# Design review: a minibinder for phosphoenolpyruvate--glycerone phosphotransferase

The target was phosphoenolpyruvate--glycerone phosphotransferase from Chloroflexota.

Target sequence: MISLLIVSHCHEIAEGVKELAAQMAQGELRIGAVGGIVDEMGKPILGTDATQILAALEELWTPDGVLILVDLGSAVLSTEMALELLPEEKRAGCLISNAPLVEGAVVAAVEASFGRSLVEVNRAAEEACQFPKVPREEM

Starting binder sequence: GSSKKNKHFWKDFAKEQARLREAYKENKERVSSELLRRIIRRAKRILFRGPLSAEELKEEIDRMIEELQ

Modelled complex:
């Protein structure tokens, strides 16, 4: 079974998205959440941290892979930095999704809880943008 | 099914999906990849389109479980 990692600039966003996804999987799925950094004074601030992402990837890693969901494209750089620090064999099993964060995490949790592969789960998560929230006549 | 007032839809769906997942696990060896994909897609459509009444949701999930058996 794959694992999920939620990466956000905001700690509370990452934890909230993890909670939504975890309810869909009902304990079947390992889900991590990372987000936020500290400034020079130790105060929590918005941002992403490659060291935190690396620690989460090492904890979540399985032979089936890890799907990584991000809040914004600017989180991709920190995530890629973390991937560079993994052994090559583990790095190959990690995939950064282009999915919307919330909808993608929910879809990914559903798909993964049924034992779908990394590529299949990511494809479904990236398609989550096709579920309109508000019906429109011009569809 | 016409009730748009299920205030507990998120909780009900999570419970019914767990029930659907257990039915899949019990029948896993007989369920093709195509059937599984179709079942998951139907469940996701309910999730994103809700809210159904609790009765309508259970009926939809029961039909999917029947297809798995």
């Amino acid at each position: 079974m794959i694992s999920l990692l939620i990466v956000s600039h905001c700690h509370e966003i990452a934890e909230g998205v993890k909670e939504l996804a975890a309810q869909m999987a009902q304990g079947e799925l390992r889900i991590g959440a990372v987000g936020g950094i500290v400034d020079e004074m130790g105060k929590p601030i918005l941002g992403t941290d490659a060291t935190q992402i690396l620690a989460a990837l090492e904890e979540l890693w399985t032979p089936d892979g890890v799907l990584i969901l991000v809040d914004l494209g600017s989180a991709v750089l920190s995530t890629e930095m973390a991937l560079e620090l993994l052994p090559e064999e583990k790095r190959a099993g990690c995939l950064i999704s282009n999915a919307p964060l919330v909808e993608g995490a929910v879809v990914a949790a559903v798909e993964a809880s049924f034992g779908r592969s990394l590529v299949e789960v990511n494809r479904a998560a990236e398609e989550a943008c096709q579920f309109p929230k508000v019906p429109r006549e011009e569809m | 099914g016409s009730s748009k007032k299920n205030k507990h839809f998120w909780k009900d769906f999570a419970k019914e999906q767990a029930r659907l997942r257990e039915a899949y696990k019990e029948n896993k060896e007989r369920v093709s990849s195509e059937l599984l994909r179709r079942i998951i897609r139907r469940a996701k459509r309910i999730l994103f389109r809700g809210p159904l009444s609790a009765e309508e949701l259970k009926e939809e999930i029961d039909r999917m479980i029947e297809e798995l058996q």

All structures and outcomes described here were predicted computationally, and none has been tested by experiment.

## The first helix and its neighbors

The first mutant combined p.Ala14Arg in the binder's first helix with p.Phe48Tyr in its second, and predicted affinity was lower than for the start. Ala14 had grazed target Gln23, Met24 and Gln26, while binder Phe48 had rested against target Glu103, Val107 and Phe131. The mutant could not be placed reliably on the target, so neither the bulky arginine nor the added hydroxyl could be singled out. The start remained the working design.

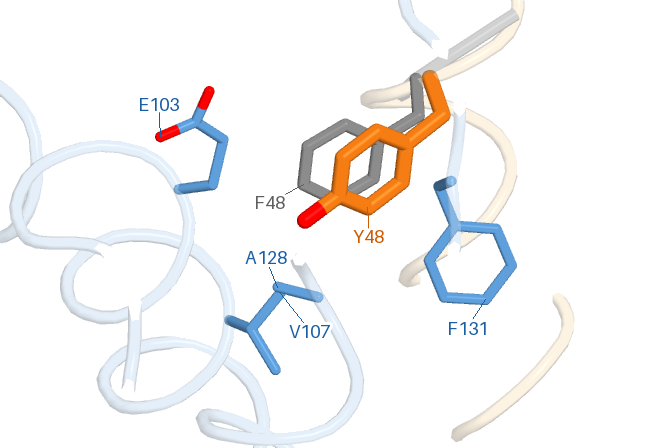
The p.Phe48Tyr change, with the old side chain gray, the new one orange, and target Glu103, Val107, Ala128 and Phe131 blue. Throughout, dashed lines are the polar contacts of just the one model drawn; some don't hold up in repeat predictions, and the text doesn't count them.

The change p.Trp10Phe was favored by the calculation. Tryptophan had lain against target Leu20, Met24 and Val106 and hydrogen-bonded to Gln23. Phenylalanine gave up that bond and the reach to Val106 but still covered Leu20, Gln23 and Met24. Elsewhere, binder Lys44 gained contact with target Phe131, and binder Ala18 left target Gln26. The smaller ring may have let the helices settle more comfortably. This mutant became the working design.

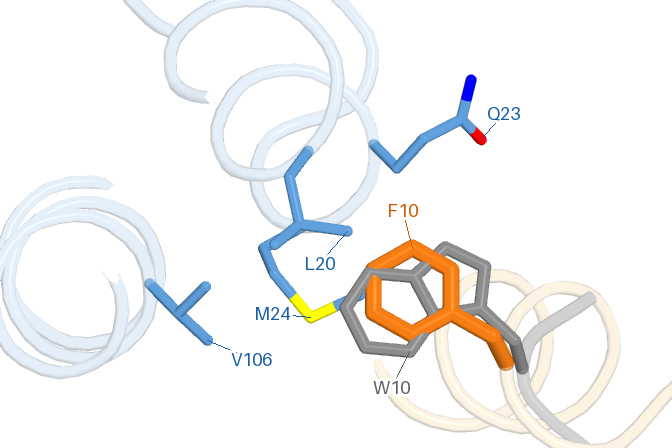
The p.Trp10Phe change beside target Leu20, Gln23, Met24 and Val106.

With p.Arg21Leu and p.Lys25Arg together, predicted affinity was far lower. Binder Arg21 had hydrogen-bonded to target Ser113 and to the backbone of target Met24 and Ala25, while binder Lys25 had formed a salt bridge with target Glu28. No dependable bound structure emerged. Arginine preserves lysine's charge, whereas a leucine side chain cannot donate hydrogen bonds, which made position 21 the likelier cause. Neither change was kept.

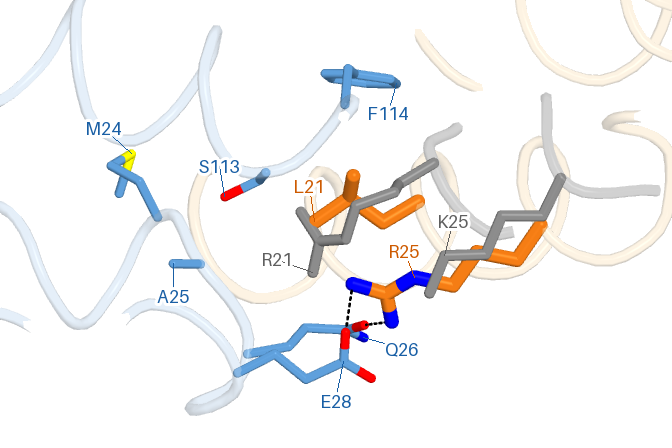
The p.Arg21Leu and p.Lys25Arg changes with target Met24, Ala25, Gln26, Glu28, Ser113 and Phe114.

Midway along the first helix, p.Gln17Met gave higher predicted affinity and was carried forward. Glutamine had hydrogen-bonded to the backbone of target Met24 and leaned on target Val110 and Phe114. Methionine only brushed Met24 and Phe114, although binder Arg37 gained contact with target Arg116. A nonpolar side chain may suit these greasy surroundings, but the sparser local contacts did not explain the gain.

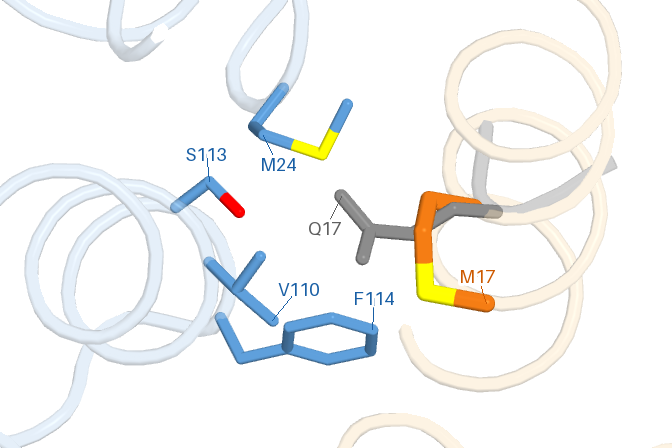
The p.Gln17Met change among target Met24, Val110, Ser113 and Phe114.

One helical turn away, p.Phe13Ile was strongly disfavored by the calculation and was dropped. The binder's phenylalanine had sat against target Met24, a common pairing of an aromatic ring with a sulfur-bearing side chain. The mutant's placement was too uncertain to interpret. Isoleucine, shorter and branched close to the backbone, may have been unable to supply the same broad face.

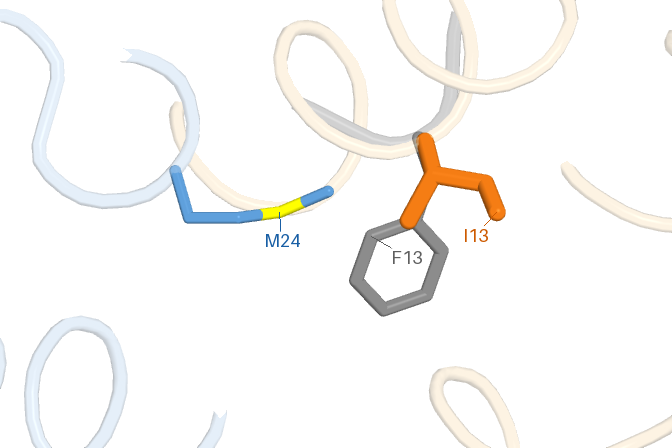
The p.Phe13Ile change next to target Met24.

Pairing p.Lys15Leu with p.Arg21Leu lowered predicted affinity. Binder Lys15 had only skimmed target Gln26, and its replacement found no lasting partner. Binder Leu21 touched target Gln26, Ser113 and Phe114 but lacked all of arginine's hydrogen bonds, and the salt bridge from binder Lys25 to target Glu28 disappeared. New contacts from binder Met17 and Ala18 apparently did not compensate. This again suggested a need for Arg21, without isolating it, and the working design stood.

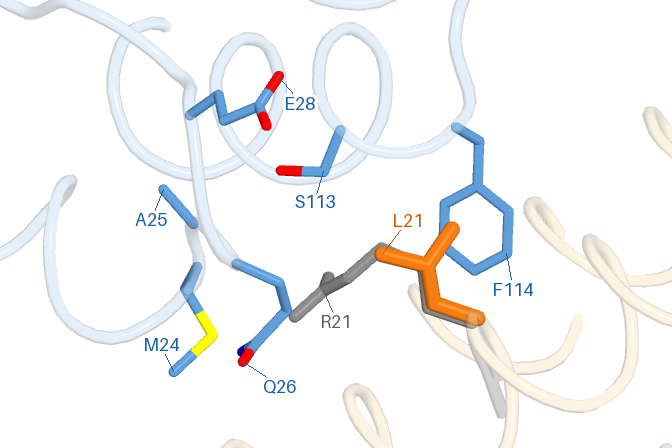
The p.Arg21Leu change facing target Met24, Ala25, Gln26, Glu28, Ser113 and Phe114.

## The surfaces around target Phe131 and Met24

On the second helix, p.Arg41Leu with p.Arg45Lys left predicted affinity about the same. Binder Arg41 had made glancing contact with target Glu127, and leucine settled against target Phe131 instead. At binder position 45, lysine kept both the positive charge and the marginal contact with Phe131. The pair was not adopted.

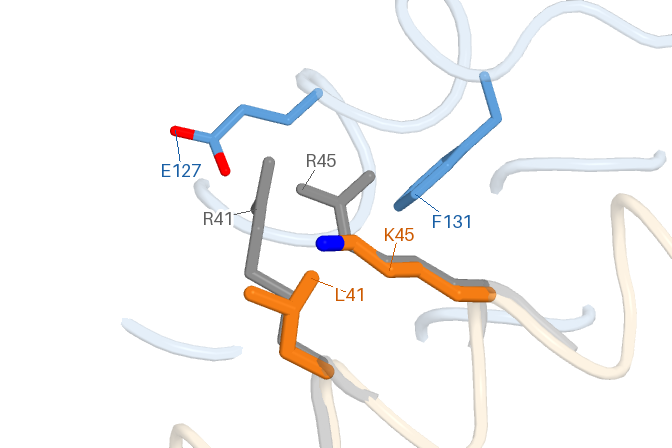
The p.Arg41Leu and p.Arg45Lys changes near target Glu127 and Phe131.

Tried alone, p.Arg41Leu was neither favored nor disfavored. Leucine again exchanged a faint approach to target Glu127 for contact with the ring of target Phe131. The nonpolar contact may simply have offset a lost attraction between opposite charges. The working design retained arginine.

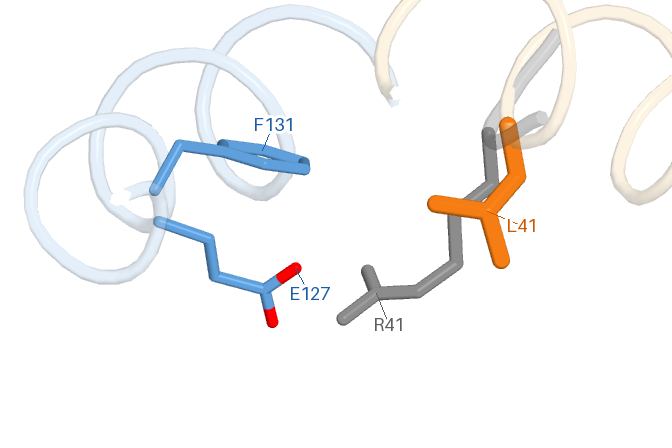
The p.Arg41Leu change alone, with target Glu127 and Phe131.

Back on the first helix, p.Phe10Met made little difference to predicted affinity and was not retained. Of phenylalanine's target partners, Leu20, Gln23 and Met24, methionine kept only Met24. Binder Leu47 also reached that residue, and target Arg116 traded its contact with binder Arg37 for a hydrogen bond with binder Ser33. An aromatic ring therefore seemed dispensable at position 10.

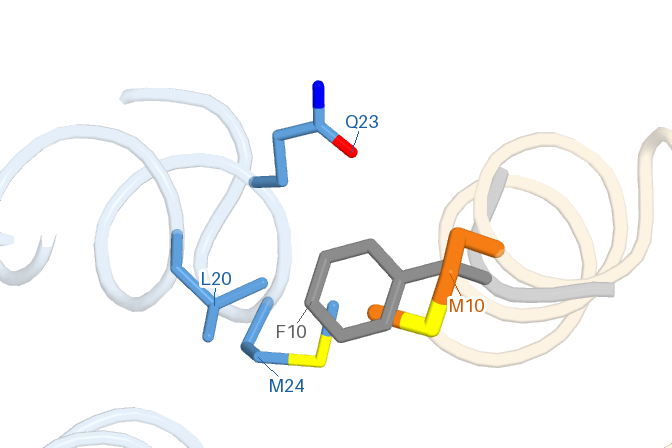
The p.Phe10Met change beside target Leu20, Gln23 and Met24.

The mutant carrying p.Phe48Asp, near the end of the second helix, had far lower predicted affinity. Phenylalanine had spanned target Glu103, Val107 and Phe131, whereas aspartate scarcely reached Phe131. The change probably uncovered a hydrophobic patch while bringing a negative charge toward an acidic target residue. Phe48 stayed in the working design.

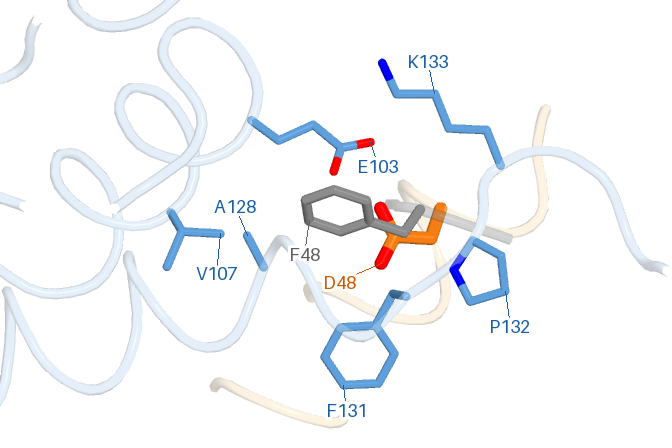
The p.Phe48Asp change with target Glu103, Val107, Ala128, Phe131, Pro132 and Lys133.

## The second helix and the adjoining loop

Earlier in the second helix, p.Leu36Gln was disfavored and set aside. Leucine had rested on target Phe114, but glutamine held no consistent contact with the target. Binder Arg21 also lost contact with target Glu28, as did binder Arg37 with target Arg116. Although binder Met17 moved against Phe114, a polar amide seemed a poor substitute for leucine beside that ring.

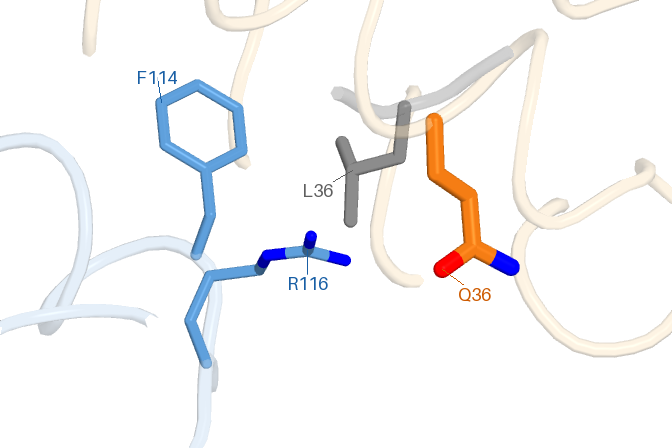
The p.Leu36Gln change near target Phe114 and Arg116.

In the loop after the second helix, p.Pro51Asp raised predicted affinity and joined the working design. Neither residue had a stable target contact, so there was no direct explanation. Nearby, binder Phe48 gained contact with target Ala128, while farther off binder Arg37 drew away from target Arg116. Replacing the rigid proline may have allowed the end of the helix to adjust.

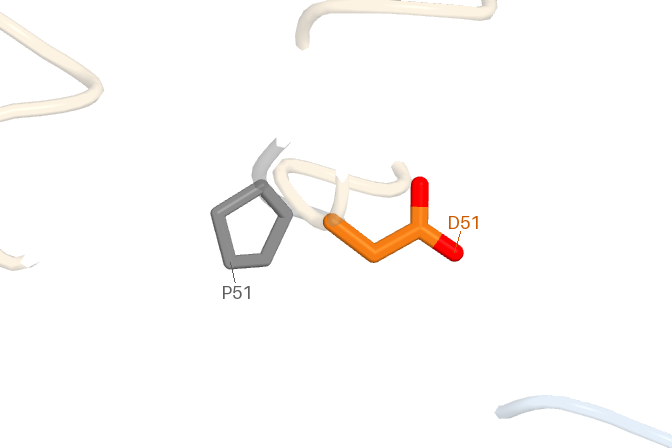
The p.Pro51Asp change, with no target residue close enough to be drawn.

## Both helices around target Met24 and Phe114

When p.Phe13Ile was combined with p.Arg45Trp, predicted affinity was far lower, and both were discarded. Isoleucine still touched target Met24, and tryptophan lay against target Phe131 as arginine had in the working design. However, binder Arg21 and Leu36 both lost contact with target Phe114, even as binder Met17 gained it. Because p.Phe13Ile had been very costly alone, it was the likelier cause, leaving the tryptophan's effect unresolved.

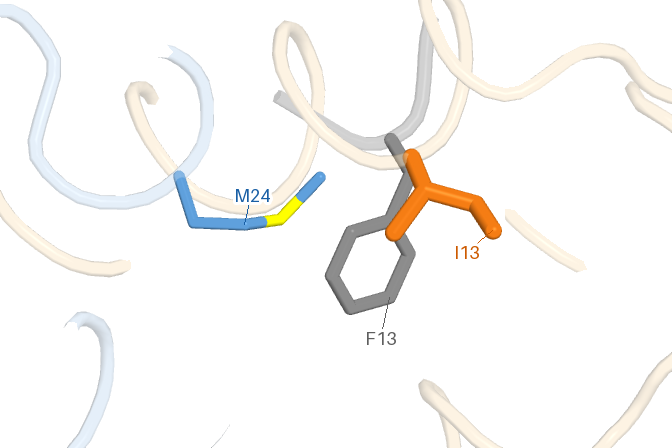
The p.Phe13Ile change in this double mutant, beside target Met24.

The calculation favored the next mutant, p.Met17Leu with p.Arg37Asp.

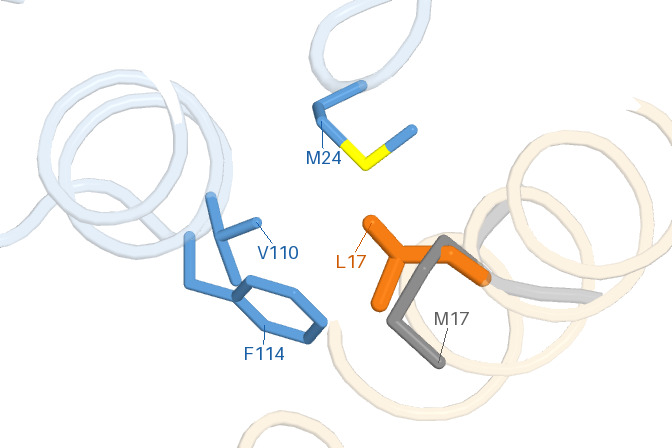
The p.Met17Leu change among target Met24, Val110 and Phe114.

Introducing p.Ala14Gln alongside p.Arg41Leu gave lower predicted affinity, so neither was kept. The backbone of binder Ala14 had hydrogen-bonded to target Gln26, whereas glutamine bonded to target Gln23. Binder Leu17 lost target Val110, and binder Arg21 lost target Glu28 and its hydrogen bond to target Ala25. Binder position 41 contacted target Phe131 with either side chain. Since p.Arg41Leu had been neutral earlier, the larger residue at position 14 probably disturbed the first helix's fit.

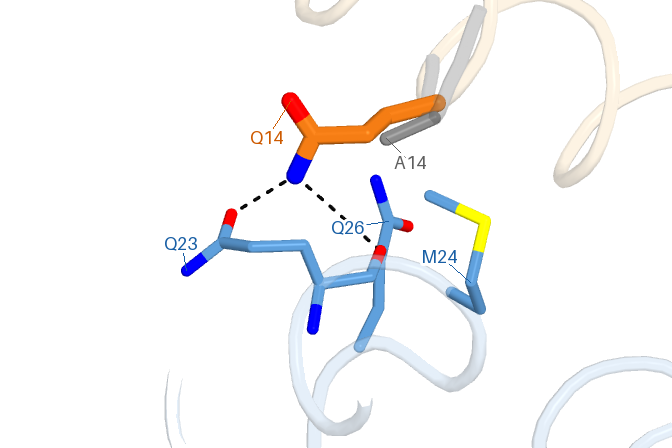
The p.Ala14Gln change facing target Gln23, Met24 and Gln26.

In the middle of the second helix, p.Ile40Tyr was heavily disfavored. Tyrosine kept isoleucine's contacts with target Glu111 and Phe114 and extended to target Arg116. On the other helix, though, binder Arg21 lost its hydrogen bond to the backbone of target Ala25 and its contact with target Glu28. The large ring may have shifted the binder out of position. The working design was left unchanged.

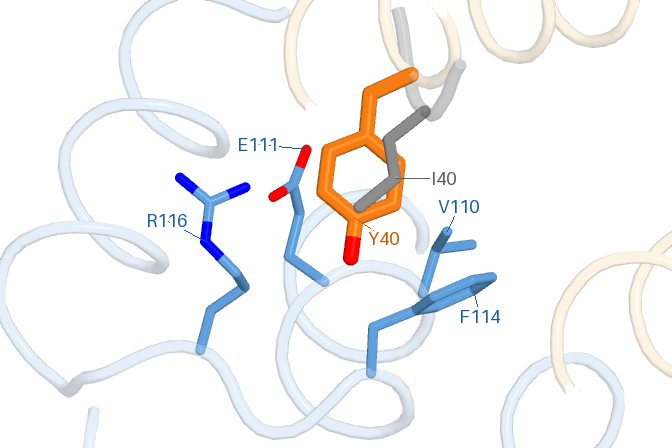
The p.Ile40Tyr change with target Val110, Glu111, Phe114 and Arg116.

For p.Phe10Ile with p.Ile40Leu, predicted affinity was higher, and both were adopted. Binder Ile10 kept contact with target Gln23 but let go of target Leu20 and Met24. Binder Leu40 met target Glu111 and Phe114, as isoleucine had. Binder Leu36 gained target Arg116, and binder Leu47 gained target Met24. Leucine's shape and greater preference for helices may have helped, but neither change was tested alone.

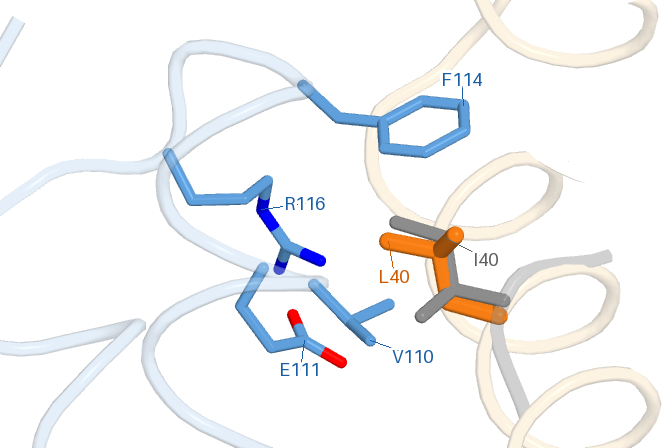
The p.Ile40Leu change with target Val110, Glu111, Phe114 and Arg116.

## The interface as a whole

That last mutant was the best overall, with far higher predicted affinity than the start. Relative to the starting sequence, it carried p.Trp10Ile, p.Gln17Leu, p.Arg37Asp, p.Ile40Leu and p.Pro51Asp. Its interface was modelled with confidence, although the salt bridge from binder Asp37 was no longer among its contacts.

Final binder sequence: GSSKKNKHFIKDFAKELARLREAYKENKERVSSELLDRILRRAKRILFRGDLSAEELKEEIDRMIEELQ

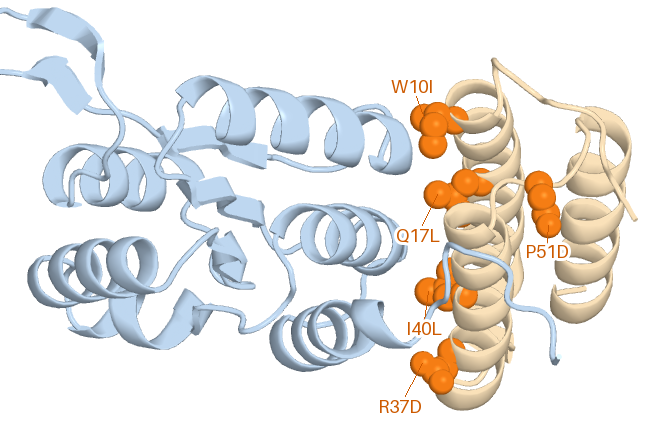
The final complex, with the target pale blue, the binder pale orange, and side chains that differ from the start as orange spheres.

The predictions favored a binder that covered the target's hydrophobic surface with well-fitted nonpolar side chains. Binder Phe13 lay on target Met24, binder Leu17 bridged target Met24, Val110 and Phe114, and binder Phe48 covered the patch around target Val107 and Phe131. Binder Leu20, Tyr24 and Leu40 surrounded target Phe114, although the first two were never varied.

The favored polar contacts centered on binder Arg21, which hydrogen-bonded to target Ser113 and the backbone of target Met24. Salt bridges joined binder Lys25 to target Glu28 and binder Lys44 to target Glu111, though their separate value was not established. Binder positions 10 and 41 tolerated substitution, and aspartate was preferred to proline at loop position 51.

The calculation argued against isoleucine at binder position 13, glutamine at 36, tyrosine at 40 and aspartate at 48. On the less certain evidence of paired changes, it also favored keeping position 14 small and retaining arginine at 21.